Shaping a minibinder against dCMP deaminase

A tyrosine stands out on the helix that runs through this site on dCMP deaminase from Lactobacillales. Leucine and isoleucine side chains lie nearby, flanked by charged residues and a short strand.

The target sequence is: MTRPSLDQYFMEIAQLTSSRGTCDRRYVGALVVRDRHIIATGYNGSVSGDVHCDEVGHKIENGHCIRTVHAEQNALIQCAKYGESTEGTIIFVTDFPCLICTKLVIQAGISEIVYGREYGDTDYAKELLKSAGISIRKYQIVD

The 64-residue binder starts as: NDEFSPEEFEREKKILQAIIRALGRHSEAFEEYIELLEEAKTTEELLEFVRAFRKEYREYKKKN

All structures and binding effects here are computed, not measured. Each variant is compared with its parent, the best design so far.

Does changing binder arginine 51 to glutamate improve the fit at the interface? No, predicted binding is about the same. This helix 3 position trades a salt bridge with target Glu12 for a hydrogen bond to target Gln8, which may offset bringing like charges together. The parent stays.

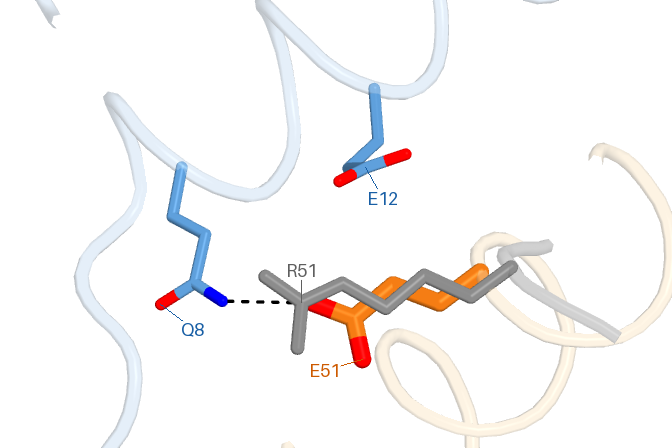
Arginine 51 to glutamate near target Gln8 and Glu12, with the old side chain gray, the new one orange and target residues blue. Here and below, any dashes link polar atoms that lie close in one sampled model; some don't hold up in repeat predictions, and the text doesn't count them.

True or false: changing binder arginine 11 to tyrosine costs some binding? False; predicted binding is retained. The ring, on helix 1, still rests against target His37 and adds a hydrogen bond to the backbone of target Ile38. With no clear gain, Arg11 stays.

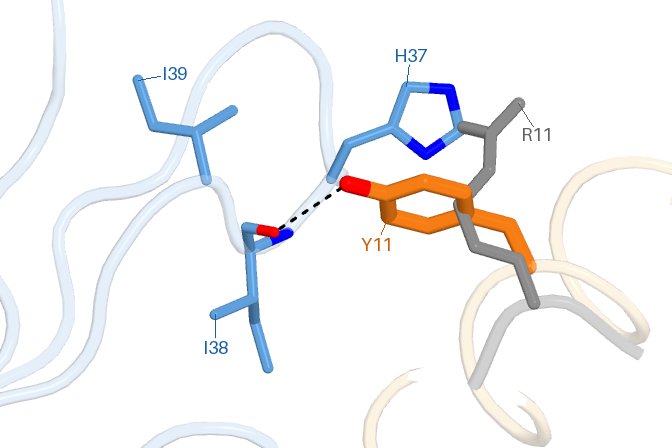
Arginine 11 to tyrosine beside target His37, Ile38 and Ile39.

Does changing binder lysine 61 to arginine hurt? No, computed binding is essentially unchanged. The lysine in helix 3 only grazes target Ser19 and Tyr27, whereas arginine hydrogen bonds to the Ser19 backbone and to Tyr27. These bonds may merely replace bonds to water, and the substitution is dropped.

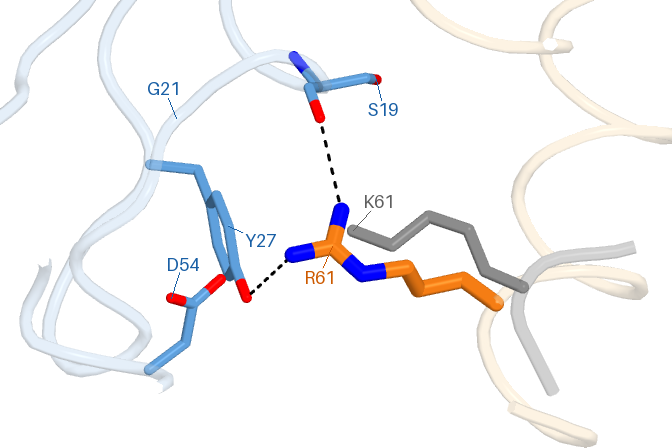
Lysine 61 to arginine near target Ser19 and Tyr27.

Would one anticipate weaker binding from changing binder aspartate 2 to tryptophan and arginine 58 to histidine? No, comparable binding is predicted. In the opening loop, Asp2 makes a salt bridge to target Arg3 and contacts Leu6 and Arg36. Tryptophan instead lies against target Pro4, Ser5, Leu6 and Tyr9, hydrogen bonding to the backbone of the first two. Position 58 loses a glancing contact with target Asp143. The changes may balance, and neither is kept.

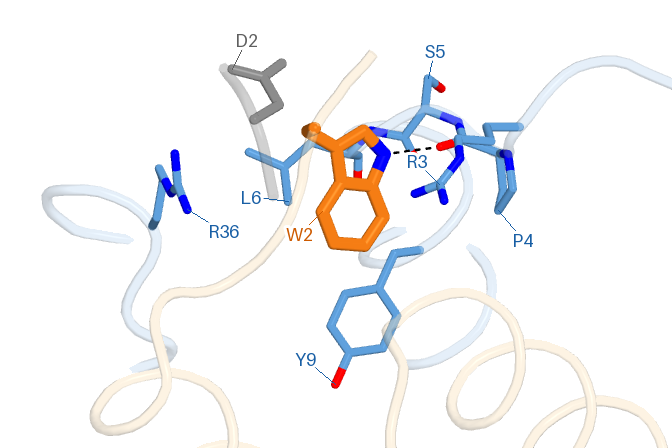
Aspartate 2 to tryptophan among target Arg3, Pro4, Ser5, Leu6, Tyr9 and Arg36.

Is changing binder glutamate 3 to lysine a gain or a loss? Seemingly neither, by the prediction. Both residues hydrogen bond to target Arg36 through the backbone, which may explain why this loop tolerates a reversed charge. Glu3 stays.

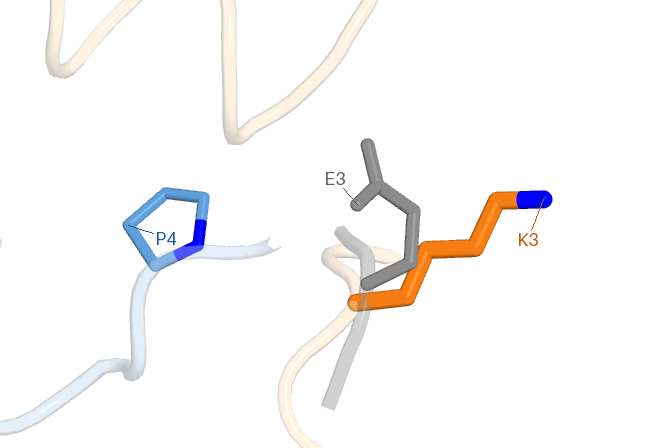
Glutamate 3 to lysine near target Pro4.

Tighter or looser after changing binder glutamate 32 to histidine and threonine 43 to valine? Much tighter, in the prediction, and this variant becomes the parent. Position 32 in helix 2 has no lasting target contact either way. In helix 3, Thr43 only brushes target Pro4 and Leu6, while valine settles against Pro4 and Tyr9. Replacing a hydroxyl with a methyl plausibly suits those rings, but contacts also shift elsewhere, and neither substitution is tested alone.

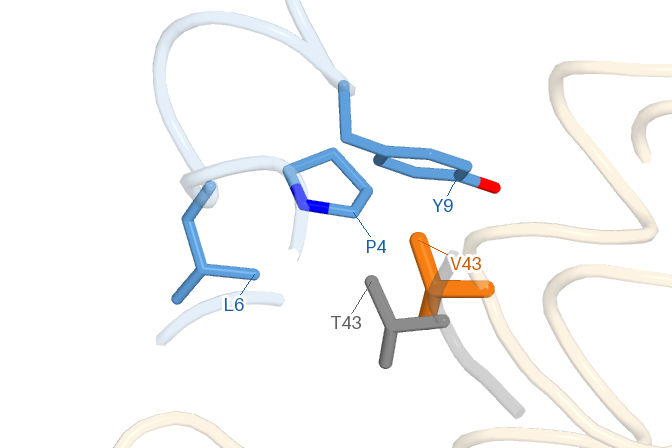
Threonine 43 to valine beside target Pro4, Leu6 and Tyr9.

Does changing binder leucine 47 to phenylalanine improve complementarity? No, predicted binding worsens sharply, so Leu47 stays. From helix 3, leucine meets target Pro4, Tyr9 and Glu12. The ring also reaches target Met1 and Gln8, but target Tyr9 loses its hydrogen bond with binder Glu12 and its contact with binder Val43. The added bulk may unsettle its neighbors.

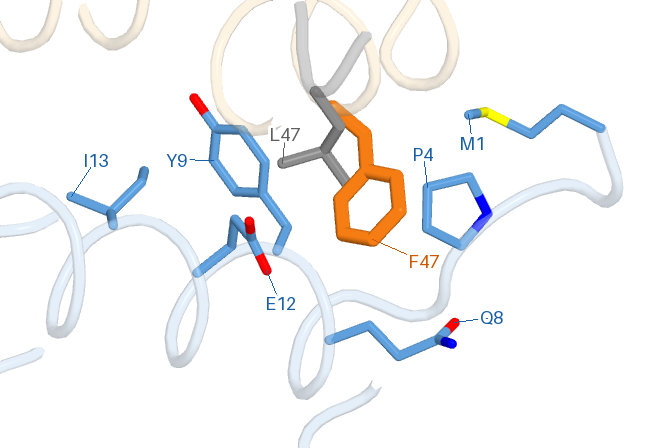
Leucine 47 to phenylalanine among target Met1, Pro4, Gln8, Tyr9 and Glu12.

True or false: changing binder glutamate 12 to leucine costs binding? True; the predicted loss is large, and the parent stands. This helix 1 glutamate touches and hydrogen bonds to target Tyr9. Leucine cannot make that bond, a possible cause, but the variant cannot be placed reliably on the target.

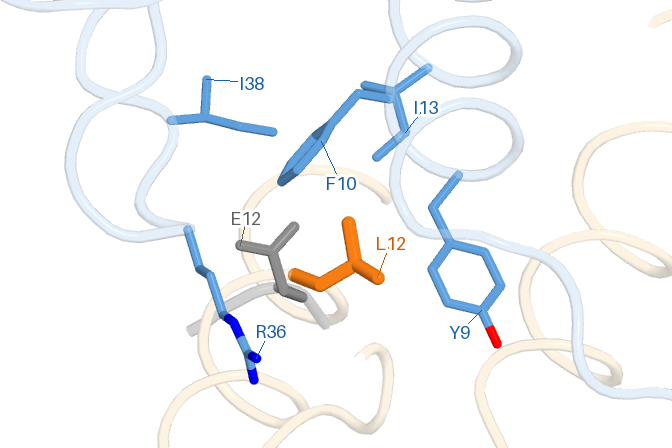
Glutamate 12 to leucine with target Tyr9, Phe10, Ile13, Arg36 and Ile38.

Does changing binder leucine 16 to phenylalanine hurt? Yes, it badly hurts predicted binding and is discarded. Leucine in helix 1 rests on target Ile13, while phenylalanine also touches target Tyr9 and Leu16. The contacts alone do not explain the loss, though the ring may be too large for the space.

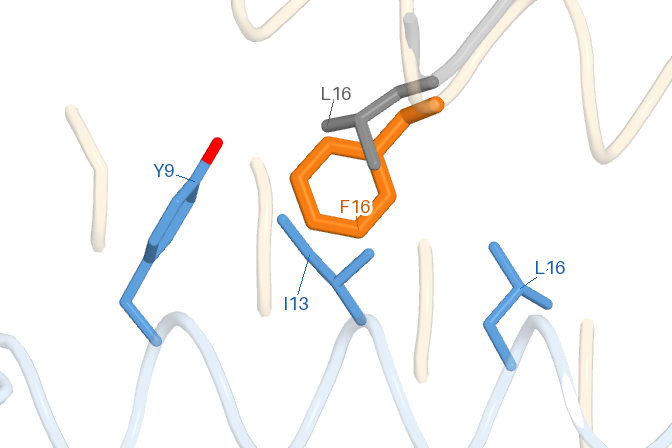
Leucine 16 to phenylalanine beside target Tyr9, Ile13 and Leu16.

Would one expect weaker binding from changing binder leucine 47 to isoleucine? No, similar binding is expected. Isoleucine keeps the contacts with target Pro4, Tyr9 and Glu12 and adds Gln8, while others come and go elsewhere. An aliphatic side chain of equal size seems acceptable, but the parent is kept.

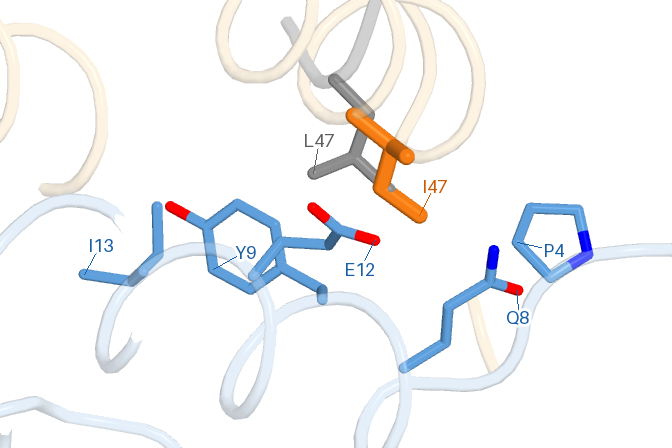
Leucine 47 to isoleucine among target Pro4, Gln8, Tyr9 and Glu12.

Would you call changing binder leucine 16 to tyrosine a gain or a loss? A large loss, by the prediction, so leucine keeps its place against target Ile13. No trustworthy arrangement emerges for this variant. Together with phenylalanine, it suggests that aromatic rings fit poorly here.

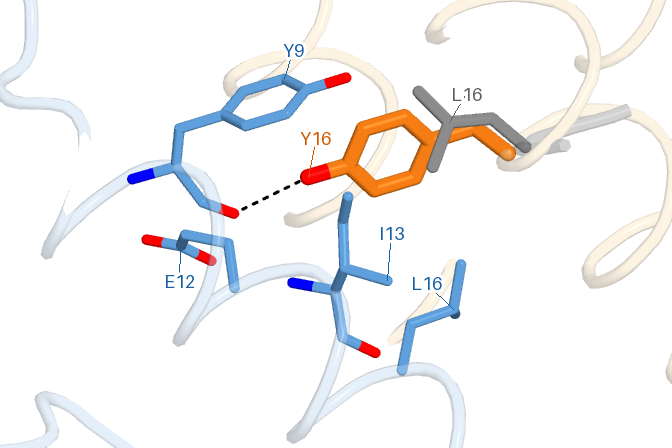
Leucine 16 to tyrosine with target Tyr9, Glu12, Ile13 and Leu16.

Tighter or looser after changing binder leucine 23 to isoleucine? Tighter, as computed, and this is the new parent. Both side chains, late in helix 1, touch target Leu16, Ser19 and Arg20, but binder Ala22 now regains a contact with target Arg20. Branching closer to the backbone may seat this end of the helix better.

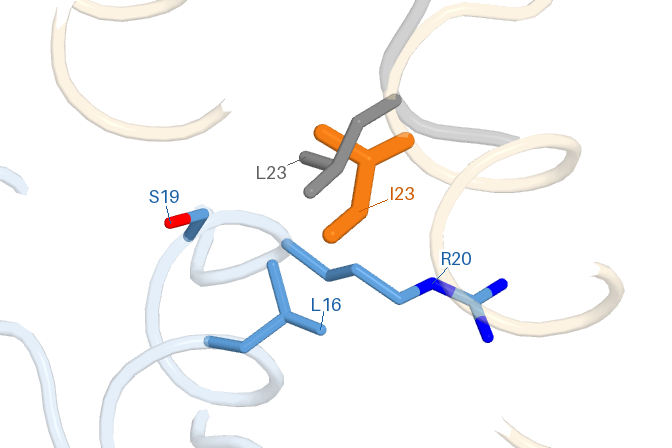
Leucine 23 to isoleucine beside target Leu16, Ser19 and Arg20.

Does changing binder valine 43 to alanine improve the fit? Yes, predicted binding improves, and the substitution is carried forward. Alanine still touches target Pro4 but no longer reaches Tyr9. Binder Glu12 also leaves that tyrosine, while binder Phe4 gains target Phe10 and binder Asp2 hydrogen bonds to the target Leu6 backbone. The smaller side chain may let the interface resettle.

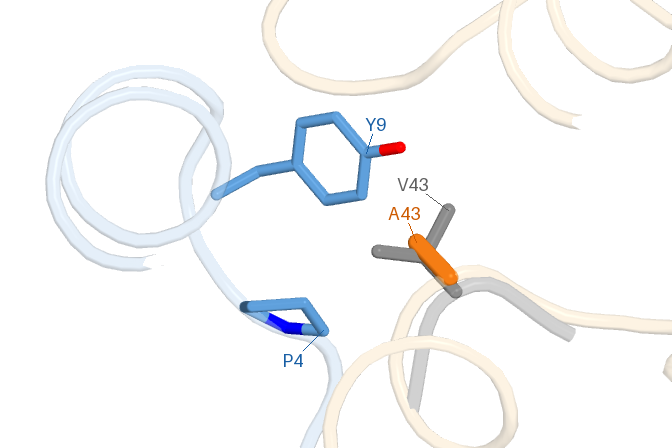
Valine 43 to alanine beside target Pro4 and Tyr9.

True or false: changing binder glutamate 12 to arginine sacrifices binding? True; predicted binding falls steeply, and glutamate stays. In this parent it lies against target His37 and hydrogen bonds to both His37 and the Ile38 backbone. The arginine variant has no dependable modelled placement. As with leucine, losing a hydrogen bond acceptor may be the cause.

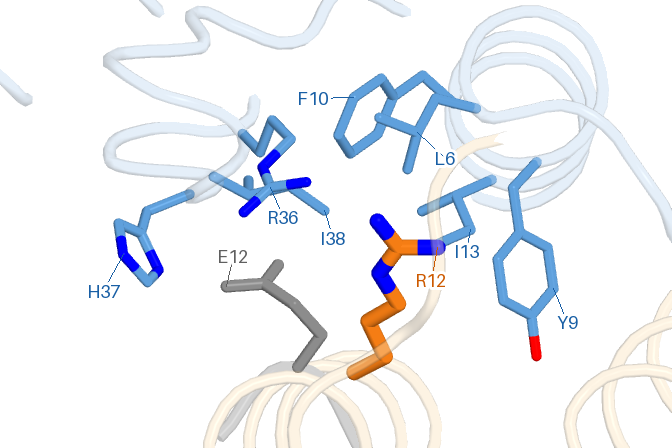
Glutamate 12 to arginine with target Tyr9, Arg36, His37 and Ile38.

Does changing binder phenylalanine 53 to isoleucine hurt? Yes, modelled binding weakens, so Phe53 remains. Either residue reaches target Leu16 from helix 3, but in the variant binder Ile20 loses target Leu16 and binder Ile23 loses target Ser19. The ring may help hold helix 1 in position.

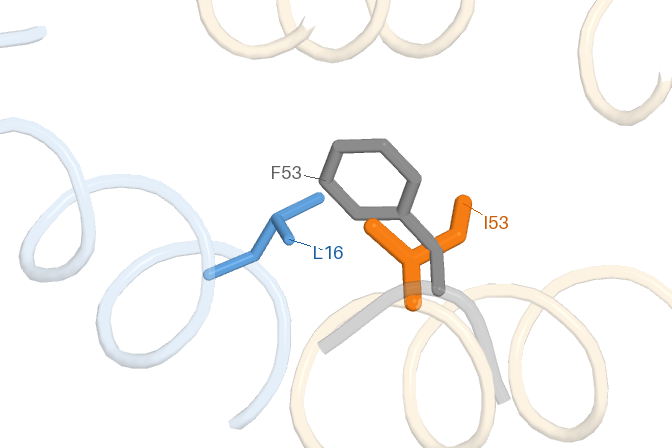
Phenylalanine 53 to isoleucine beside target Leu16.

Would one anticipate weaker binding from changing binder glutamate 8 to glycine? Yes, far weaker binding is predicted, and the parent stands. The salt bridge to target Arg36 disappears, leaving only a faint touch on target His37. That lost pairing probably matters, and glycine may also loosen helix 1.

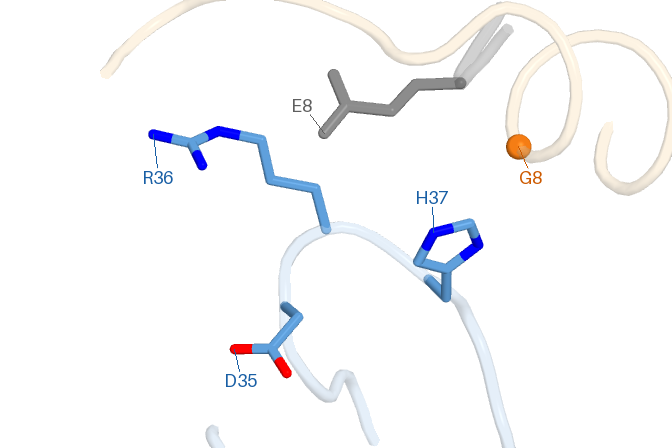
Glutamate 8 to glycine near target Asp35, Arg36 and His37.

Is changing binder leucine 47 to alanine together with valine 50 to alanine a gain or a loss? A predicted loss, and neither is kept. Position 47 retains target Gln8 and Glu12 but gives up Pro4 and Tyr9. Position 50, which rested on target Leu16, now only skims the target helix. Reduced nonpolar packing is a likely cause, though each substitution's share is unknown.

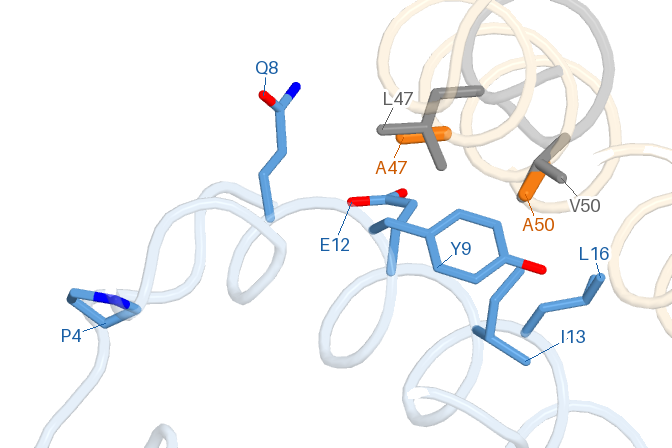
Leucine 47 to alanine and valine 50 to alanine facing target Pro4, Gln8, Tyr9, Glu12, Ile13 and Leu16.

The best design carries Ile23, His32 and Ala43, and is predicted to bind far better than the starting design, with a confidently modelled interface. Its sequence is: NDEFSPEEFEREKKILQAIIRAIGRHSEAFEHYIELLEEAKTAEELLEFVRAFRKEYREYKKKN

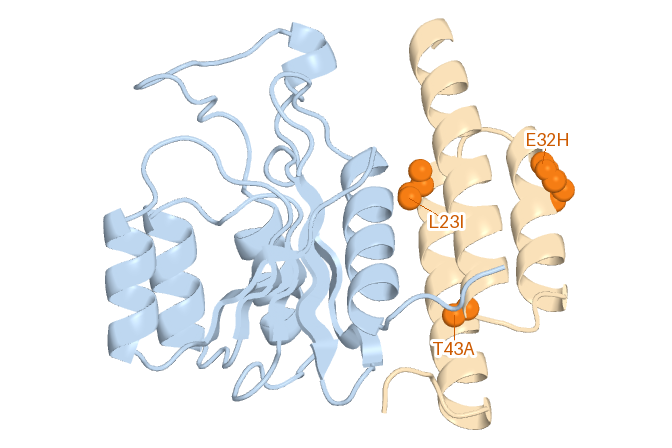
The final complex, with the target pale blue, the binder pale orange and side chains that differ from the start as orange spheres.

The predictions favor a binder that covers the target helix with nonpolar side chains of well-matched size. They favor leucine at binder position 16 against target Ile13, isoleucine at 23 against target Leu16, Ser19 and Arg20, and leucine or isoleucine at 47 against target Pro4 and Tyr9. Binder Val50 and Phe53 cover target Leu16, and a small alanine at 43 suits target Pro4. Binder His32 is inherited from a paired substitution, so its own value is unknown.

Among polar contacts, the predictions favor keeping binder Glu8 paired with target Arg36, and binder Glu12 bonded to target His37 and the Ile38 backbone. Binder positions 2, 3, 11, 51, 58 and 61 tolerate the substitutions tried, without benefit. The changes to avoid are aromatic rings at 16 or 47, replacing the glutamate at 8 or 12, swapping the ring at 53 for isoleucine, and trimming 47 and 50 together. Extra contacts alone are a poor guide to better predicted binding.